Nanobody substitutions against a Myxococcota DUF4156 domain-containing protein

The nanobody covers a mixed surface on its target, a DUF4156 domain-containing protein from Myxococcota. A short strand with basic and aliphatic side chains lies beside a hydrophobic patch built from helix, strand and loop residues.

Target sequence: MRPLSRFFSGLTVLALSLTGCATAYSSFYKETNHKLHPAPIAAKDVRVVKSRDDLKSAWTELGVYRGHAPTVAEAMDAAKQQCGSHGADLYILNTAPFQSEASWKVDGVCGRRDGK

Starting nanobody: DVQLVESGGGLVQPGGSLRLSCAASGFIFSIYSMSWFRQAPGKEREFIGAINWNGGRTYYADSEKGRFTISRDNSKNTLYLQMNSLRPEDTAVYYCAASLDFDSDDEDVYFYWGQGTLVTVSS

In silico complex, binder last:
Amino acid sequence: MRPLSRFFSGLTVLALSLTGCATAYSSFYKETNHKLHPAPIAAKDVRVVKSRDDLKSAWTELGVYRGHAPTVAEAMDAAKQQCGSHGADLYILNTAPFQSEASWKVDGVCGRRDGK
Amino acid sequence: DVQLVESGGGLVQPGGSLRLSCAASGFIFSIYSMSWFRQAPGKEREFIGAINWNGGRTYYADSEKGRFTISRDNSKNTLYLQMNSLRPEDTAVYYCAASLDFDSDDEDVYFYWGQGTLVTVSS
């Protein structure tokens, strides 16, 4: 699991070792296209798409992203940041965001429109 | 089944006011950003504005002059558009739409669309 380490790298690290905060956020990226490594794209330029059937233009899968956060907005922002850092301009949902336990989960594909 | 149903359209005189509603069902309204669009006869559909999932932020197209206000009530699964100082050029079919992106005027990011409600501004 990858906690938000920027919250724990500060000068008060000892007081932040409490175990509860590691479960609020999760970020998992898996590269699935090992040949194509486009330049990074800003998170704001990554478009969230309901399904692959809503796309009219050709695109290429770069990887998959799953994560969770206390709100859908945070989970989606993290997905866009992670997809963008790998050069994707699309986050294509596999399913609608859903709530499980105390968090909202997102699951999708980071893709790049062809010719970009 | 997902539905977005606009209501409150009708005939109104120039300078008048009108409040449109968009009732949502079949999805979790409170996690979506919501937007209003309109399409005048013979023109392309244009973005009016958006409101984020919890109602804390709104965004309006540059062409707006502050006459329109977007709000939402998540307890009633309803989106609103308050239109003041109406003009004949505001005559259009008005649509609500839902997205998981905020402040996008790109129609391709909208997951769900209403059927529209007609607003006619004429004396």

All structures and binding effects described here are computed, and however plausible, none has been measured. Numbering is sequential along each chain and follows no antibody scheme. Substitutions are always in the binder.

Trial 1. The starting design receives I31G, W53L, D106E and D108K. Ile31 in CDR1 rests on target Val72 and Trp104, Trp53 in CDR2 meets target Thr71 and Ala73, and both CDR3 aspartates form salt bridges with target Arg47. The variant ranks far worse and cannot be placed reliably. Lost hydrophobic bulk and a lysine near Arg47 may both contribute.

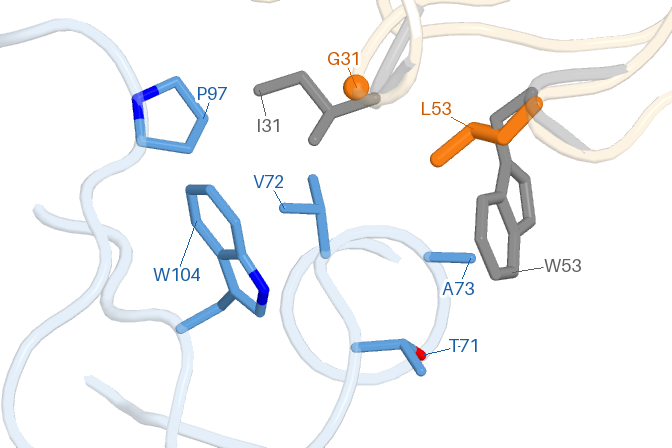
W53L and I31G overlaid on the earlier pose near target Thr71, Val72, Ala73 and Trp104, with old side chains gray, new ones orange and target residues blue. Dashes in these pictures mark polar contacts in a single prediction; the text counts only contacts that most of the models share.

Trial 2. I28T, L100Y, D106F and F111Y are made in the starting design. Ile28 grazes target Trp104, Leu100 lies against target Met76 and Pro97, Asp106 pairs with target Arg47, and Phe111 covers target Val48, Val49, Lys50 and Leu93. Predicted binding is reduced. The pose is uncertain, but burying hydroxyls or removing a salt bridge could be costly.

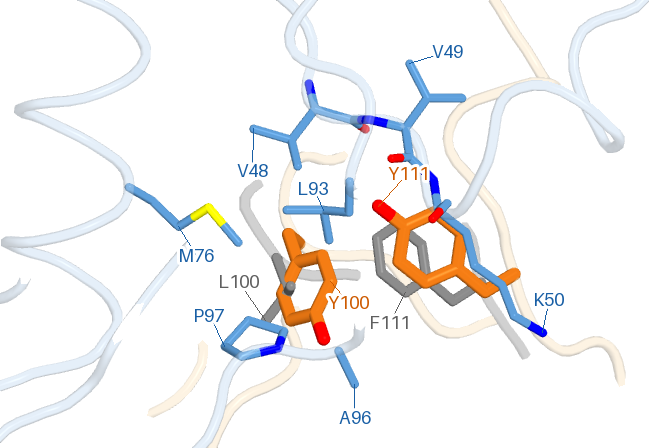
F111Y and L100Y near target Val48, Lys50, Met76, Leu93 and Pro97.

Trial 3. V109T alters a CDR3 valine that leans on target Arg47. It ranks better and becomes the best design so far. Threonine keeps that contact, while binder Phe102 gains packing against target Ala73 and binder Phe111 loses its backbone hydrogen bond to target Lys50. A less hydrophobic side chain may suit the charged neighbor.

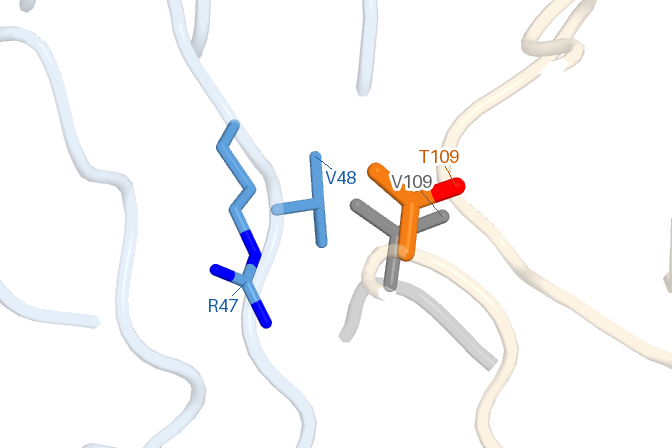
V109T beside target Arg47 and Val48.

Trial 4. W53S, G56S, D108I and T109A come together. Trp53 contacts target Thr71 and Ala73, Gly56 has no stable partner, and Asp108 and Thr109 meet target Arg47 through a backbone hydrogen bond and packing, respectively. The set is predicted to stabilize the complex, and all four are carried forward. Ile108 lies across target Arg47, Val49 and Leu55, Ala109 makes only faint contact, and neither serine engages. Binder Asp101 and Asp106 gain salt bridges to target Arg47 and Arg113, respectively. These gains plausibly outweigh packing lost at binder positions 28, 53 and 102, though no single substitution can be credited.

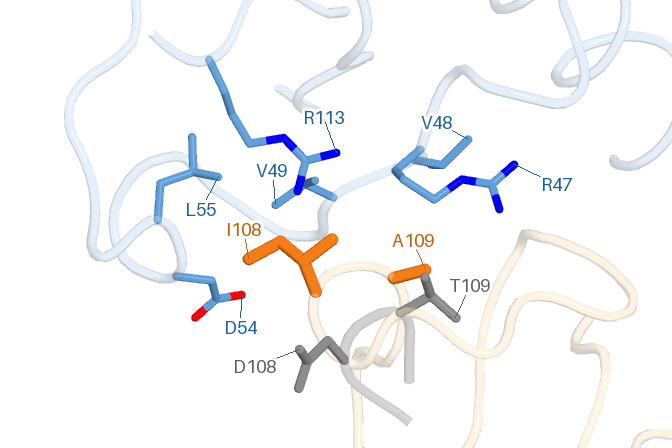
D108I and T109A among target Arg47, Val49, Leu55 and Arg113.

Trial 5. S104R replaces a CDR3 serine that touches and hydrogen-bonds to target Arg47. It is expected to reduce affinity greatly. Arg104 reaches the backbone of target Lys44 but sits near target Arg47 and Lys80, and both salt bridges gained in trial 4 disappear, although binder Asp106 pairs with Arg47 instead. Charge repulsion is the likely cause.

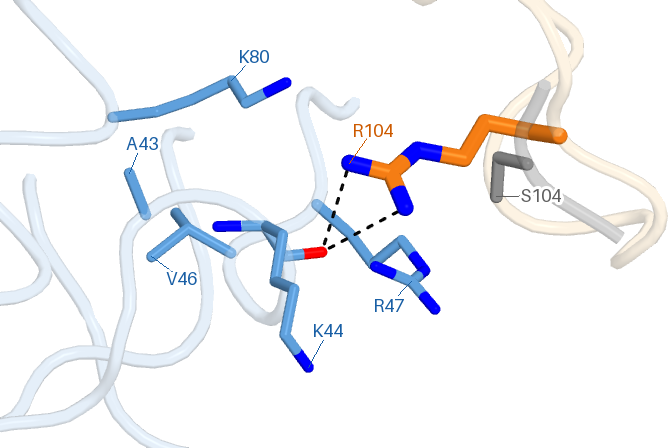
S104R near target Lys44, Arg47 and Lys80.

Trial 6. I31T, L100F, S104R and F111Y are combined. On the target, Ile31 touches Val72 and Trp104, Leu100 touches Met76 and Pro97, Ser104 bonds to Arg47, and Phe111 covers Val48 through Lys50. The predicted effect is strongly negative, with no dependable pose. S104R was harmful alone and could suffice to explain this.

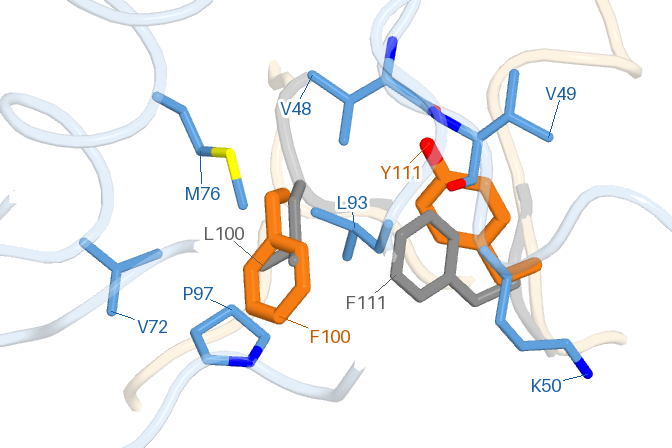
F111Y and L100F overlaid on the earlier pose near target Val48, Lys50, Met76 and Pro97.

Trial 7. L100F, I108E and A109T change residues that touch target Met76 and Pro97, span target Arg47, Val49 and Leu55, and brush target Arg47 and Val48, respectively. This variant ranks far worse. Phe100 adds target Val48, Val72 and Leu93, and Thr109 rests on Arg47. Glu108 pairs with target Arg113 but leaves Arg47 and Val49, and binder Asp101 loses its Arg47 salt bridge. The new ion pair may not repay those losses.

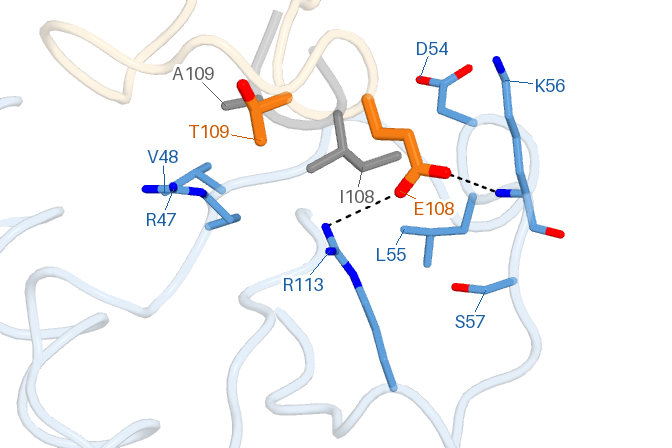
I108E and A109T near target Arg47, Leu55, Lys56 and Arg113.

Trial 8. The substitutions are I28P, I31V, F111V and Y112F. Ile28 skims target Trp104, Ile31 packs there and on target Val72, Phe111 covers target Val48 through Lys50, and Tyr112 just reaches Lys50. Predicted binding is sharply reduced, and no clear pose emerges. Shrinking the side chains at 31 and 111 probably removes useful packing.

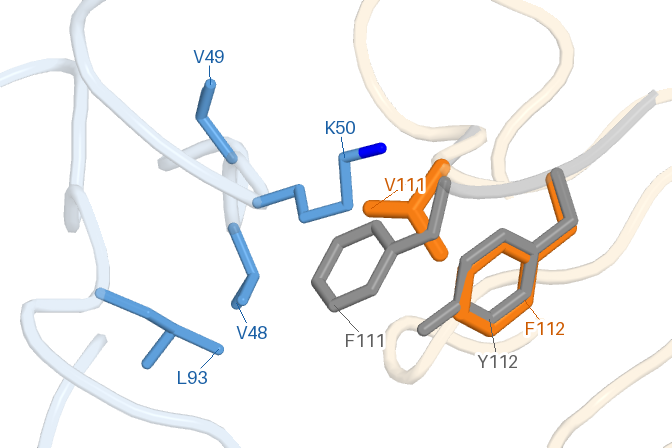
F111V and Y112F overlaid on the earlier pose near target Val48, Val49, Lys50 and Leu93.

Trial 9. D101W removes a CDR3 aspartate that pairs with target Arg47 and Lys80 and hydrogen-bonds to the backbone of target Val48. It is predicted to destabilize the complex severely. The binder cannot be positioned reliably, and the bulky indole probably fits this polar site poorly.

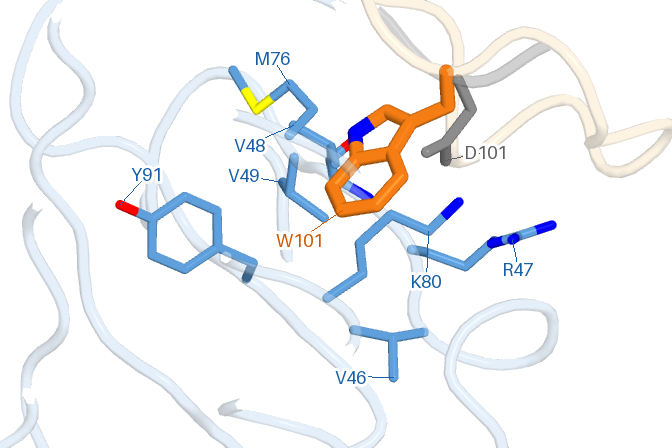
D101W overlaid on the earlier pose near target Arg47, Val48 and Lys80.

Trial 10. S56D, L100F, I108D and A109V are tried. Ser56 has no steady partner, Leu100 meets target Met76 and Pro97, Ile108 spans target Arg47, Val49 and Leu55, and Ala109 grazes Arg47. The design ranks far worse. Phe100 again packs broadly and Val109 touches Arg47, but Asp56 stays free and Asp108 hardly reaches the target. Losing the isoleucine's packing is a plausible cause.

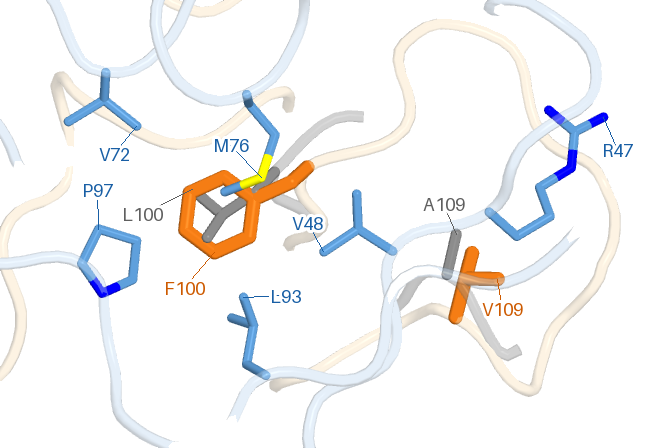
L100F and A109V near target Arg47, Val72, Met76 and Pro97.

Trial 11. L100F and I108E return with D105T. Leu100 and Ile108 hold the contacts just described, while Asp105 has no lasting one. A large reduction in affinity is expected. Without a trustworthy pose, contacts cannot explain it, although an acid at binder position 108 again accompanies a loss.

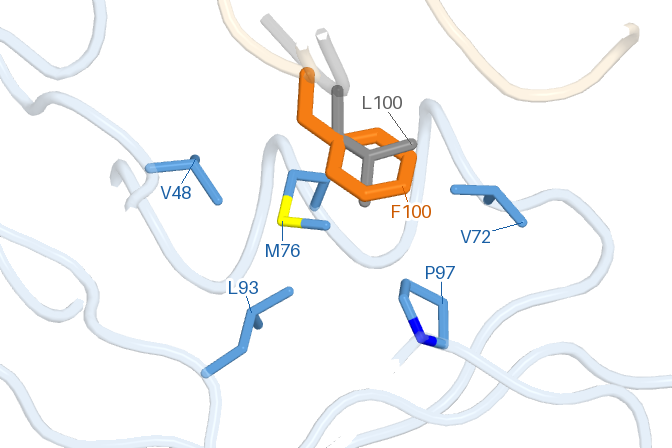
L100F among target Val48, Val72, Met76, Leu93 and Pro97.

Trial 12. I28T, D101N, I108E and F111M alter residues whose target partners include Trp104 (faintly), Lys80, Val49 and Leu93, respectively. The predicted effect is strongly negative. Asn101 keeps the hydrogen bond to the target's Val48 backbone but has no salt bridges, Glu108 trades packing for a bond to the target's Lys56 backbone, and Met111 misses Val49 and Leu93. Thinner hydrophobic coverage may be responsible.

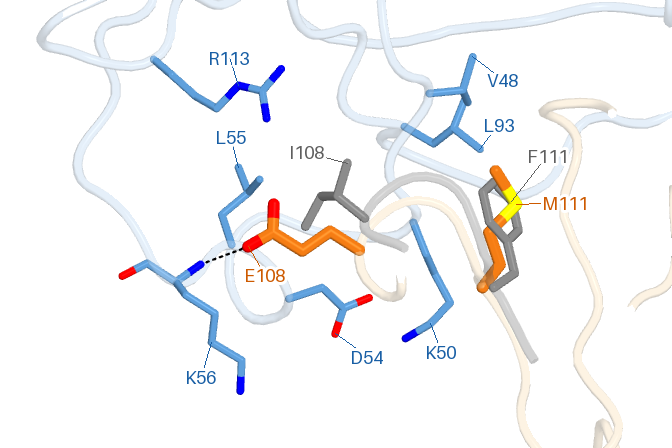
I108E and F111M near target Val48, Lys50, Lys56 and Leu93.

Trial 13. R57K, L100F and D101N are combined. Arg57 in CDR2 has no stable contact, Leu100 sits on target Met76 and Pro97, and Asp101 pairs with target Arg47 and Lys80. Predicted binding is improved, making this the best design so far. Lys57 stays free, while Phe100 adds target Val48 and Val72 and a backbone hydrogen bond to Lys80. Asn101 bonds to the backbone of target Val46 and Val48, binder Asp106 gains a salt bridge to Arg47, and binder Ile108 reaches target Asp54. Fuller packing and hydrogen bonding may act together. Earlier losses with L100F or D101N all included Arg104 or an acid at 108, which may have masked a benefit.

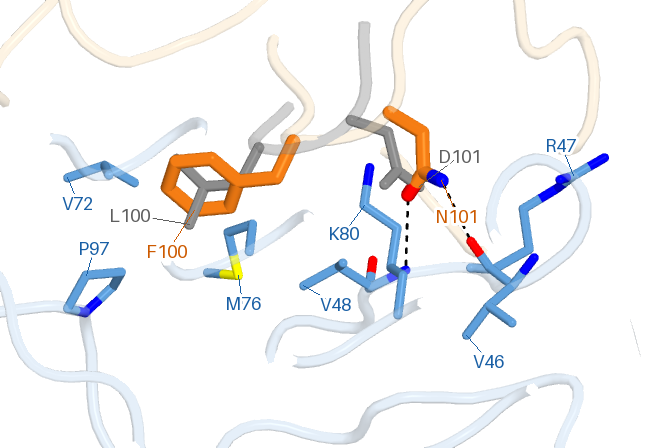
L100F and D101N among target Val46, Val48, Val72, Met76 and Lys80.

Trial 14. F100W enlarges the ring lying against target Val48, Val72, Met76 and Pro97. It ranks far worse and yields no reliable pose. Tryptophan may be too large for this patch.

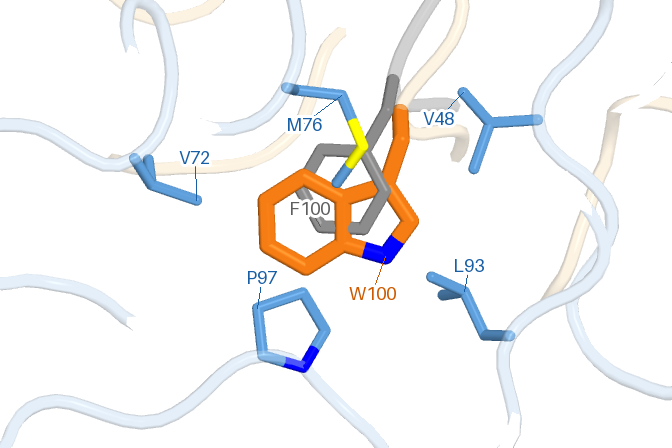
F100W near target Val48, Val72, Met76 and Pro97.

Trial 15. F100Y, N101D, D106G and I108L are introduced. Phe100 occupies that same patch, Asn101 bonds to target Val46 and Val48, Asp106 bridges target Arg47 and Arg113, and Ile108 covers target Val49 and Leu55. The set is predicted to destabilize the complex greatly. Its pose is unresolved, but lost salt bridges and a buried hydroxyl are possible causes.

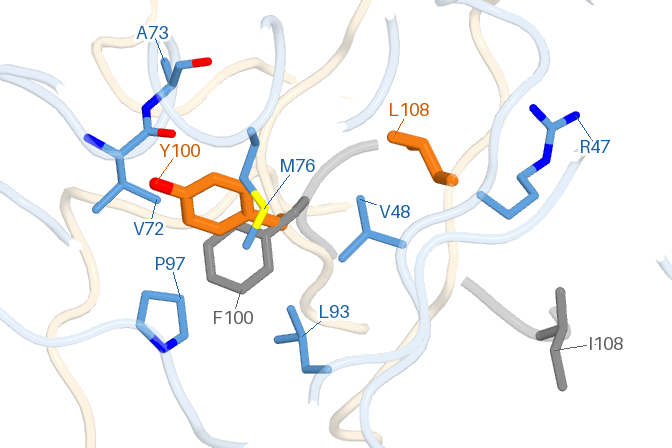
F100Y and I108L overlaid on the earlier pose near target Arg47, Val72, Met76 and Pro97.

Trial 16. F100L, N101F and Y112N replace the ring on target Met76, the amide bonded to target Val46 and Val48, and a tyrosine brushing target Lys50. Predicted binding is much reduced, with no credible placement. As in trial 9, an aromatic at binder position 101 probably disrupts hydrogen bonding to the target backbone.

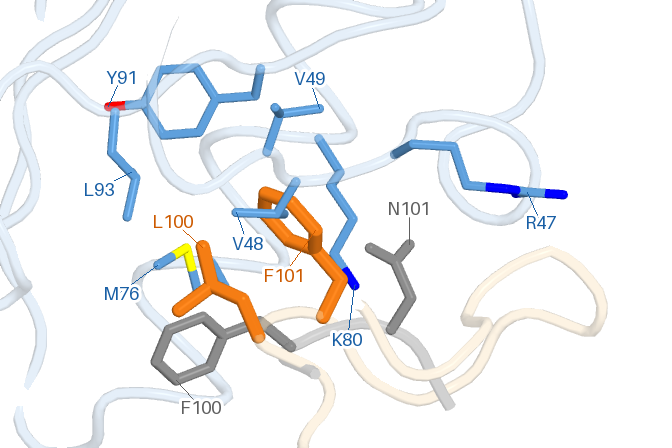
F100L and N101F overlaid on the earlier pose near target Arg47, Val48, Met76 and Lys80.

The best design overall comes from trial 13. It carries W53S, G56S, R57K, L100F, D101N, D108I and V109A, ranks far better than the start, and has a confidently predicted interface.

Final nanobody: DVQLVESGGGLVQPGGSLRLSCAASGFIFSIYSMSWFRQAPGKEREFIGAINSNGSKTYYADSEKGRFTISRDNSKNTLYLQMNSLRPEDTAVYYCAASFNFDSDDEIAYFYWGQGTLVTVSS

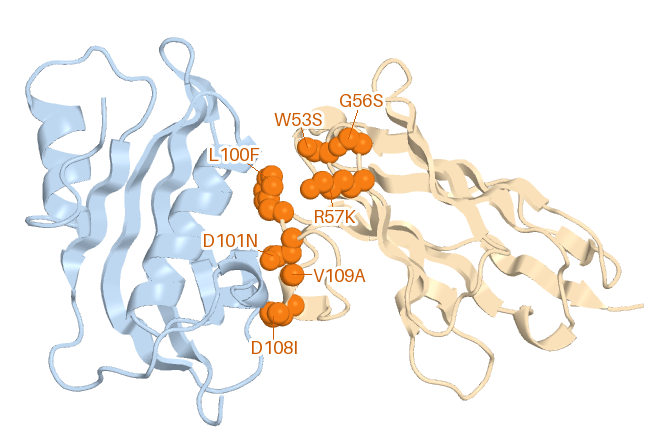
The final complex, with the target pale blue, the binder pale orange and side chains that differ from the start as orange spheres.

The predictions favor an interface carried by CDR3, supported by binder Ile31 on target Val72 and Trp104. The preferred hydrophobic residues are Phe100 on target Val48, Val72, Met76 and Pro97, Ile108 on target Val49 and Leu55, and Phe111 on target Val48 through Lys50 and Leu93. Around target Arg47, they favor compact binder side chains: Asn101 for bonds to the target backbone, Ser104 for a hydrogen bond, Asp106 for salt bridges, and alanine or threonine at 109.

Single substitutions argue against tryptophan at binder position 100 or 101 and arginine at 104. Combined substitutions suggest, less firmly, avoiding an acid at 108, tyrosine at 100 or 111, and smaller side chains at 31 or 111.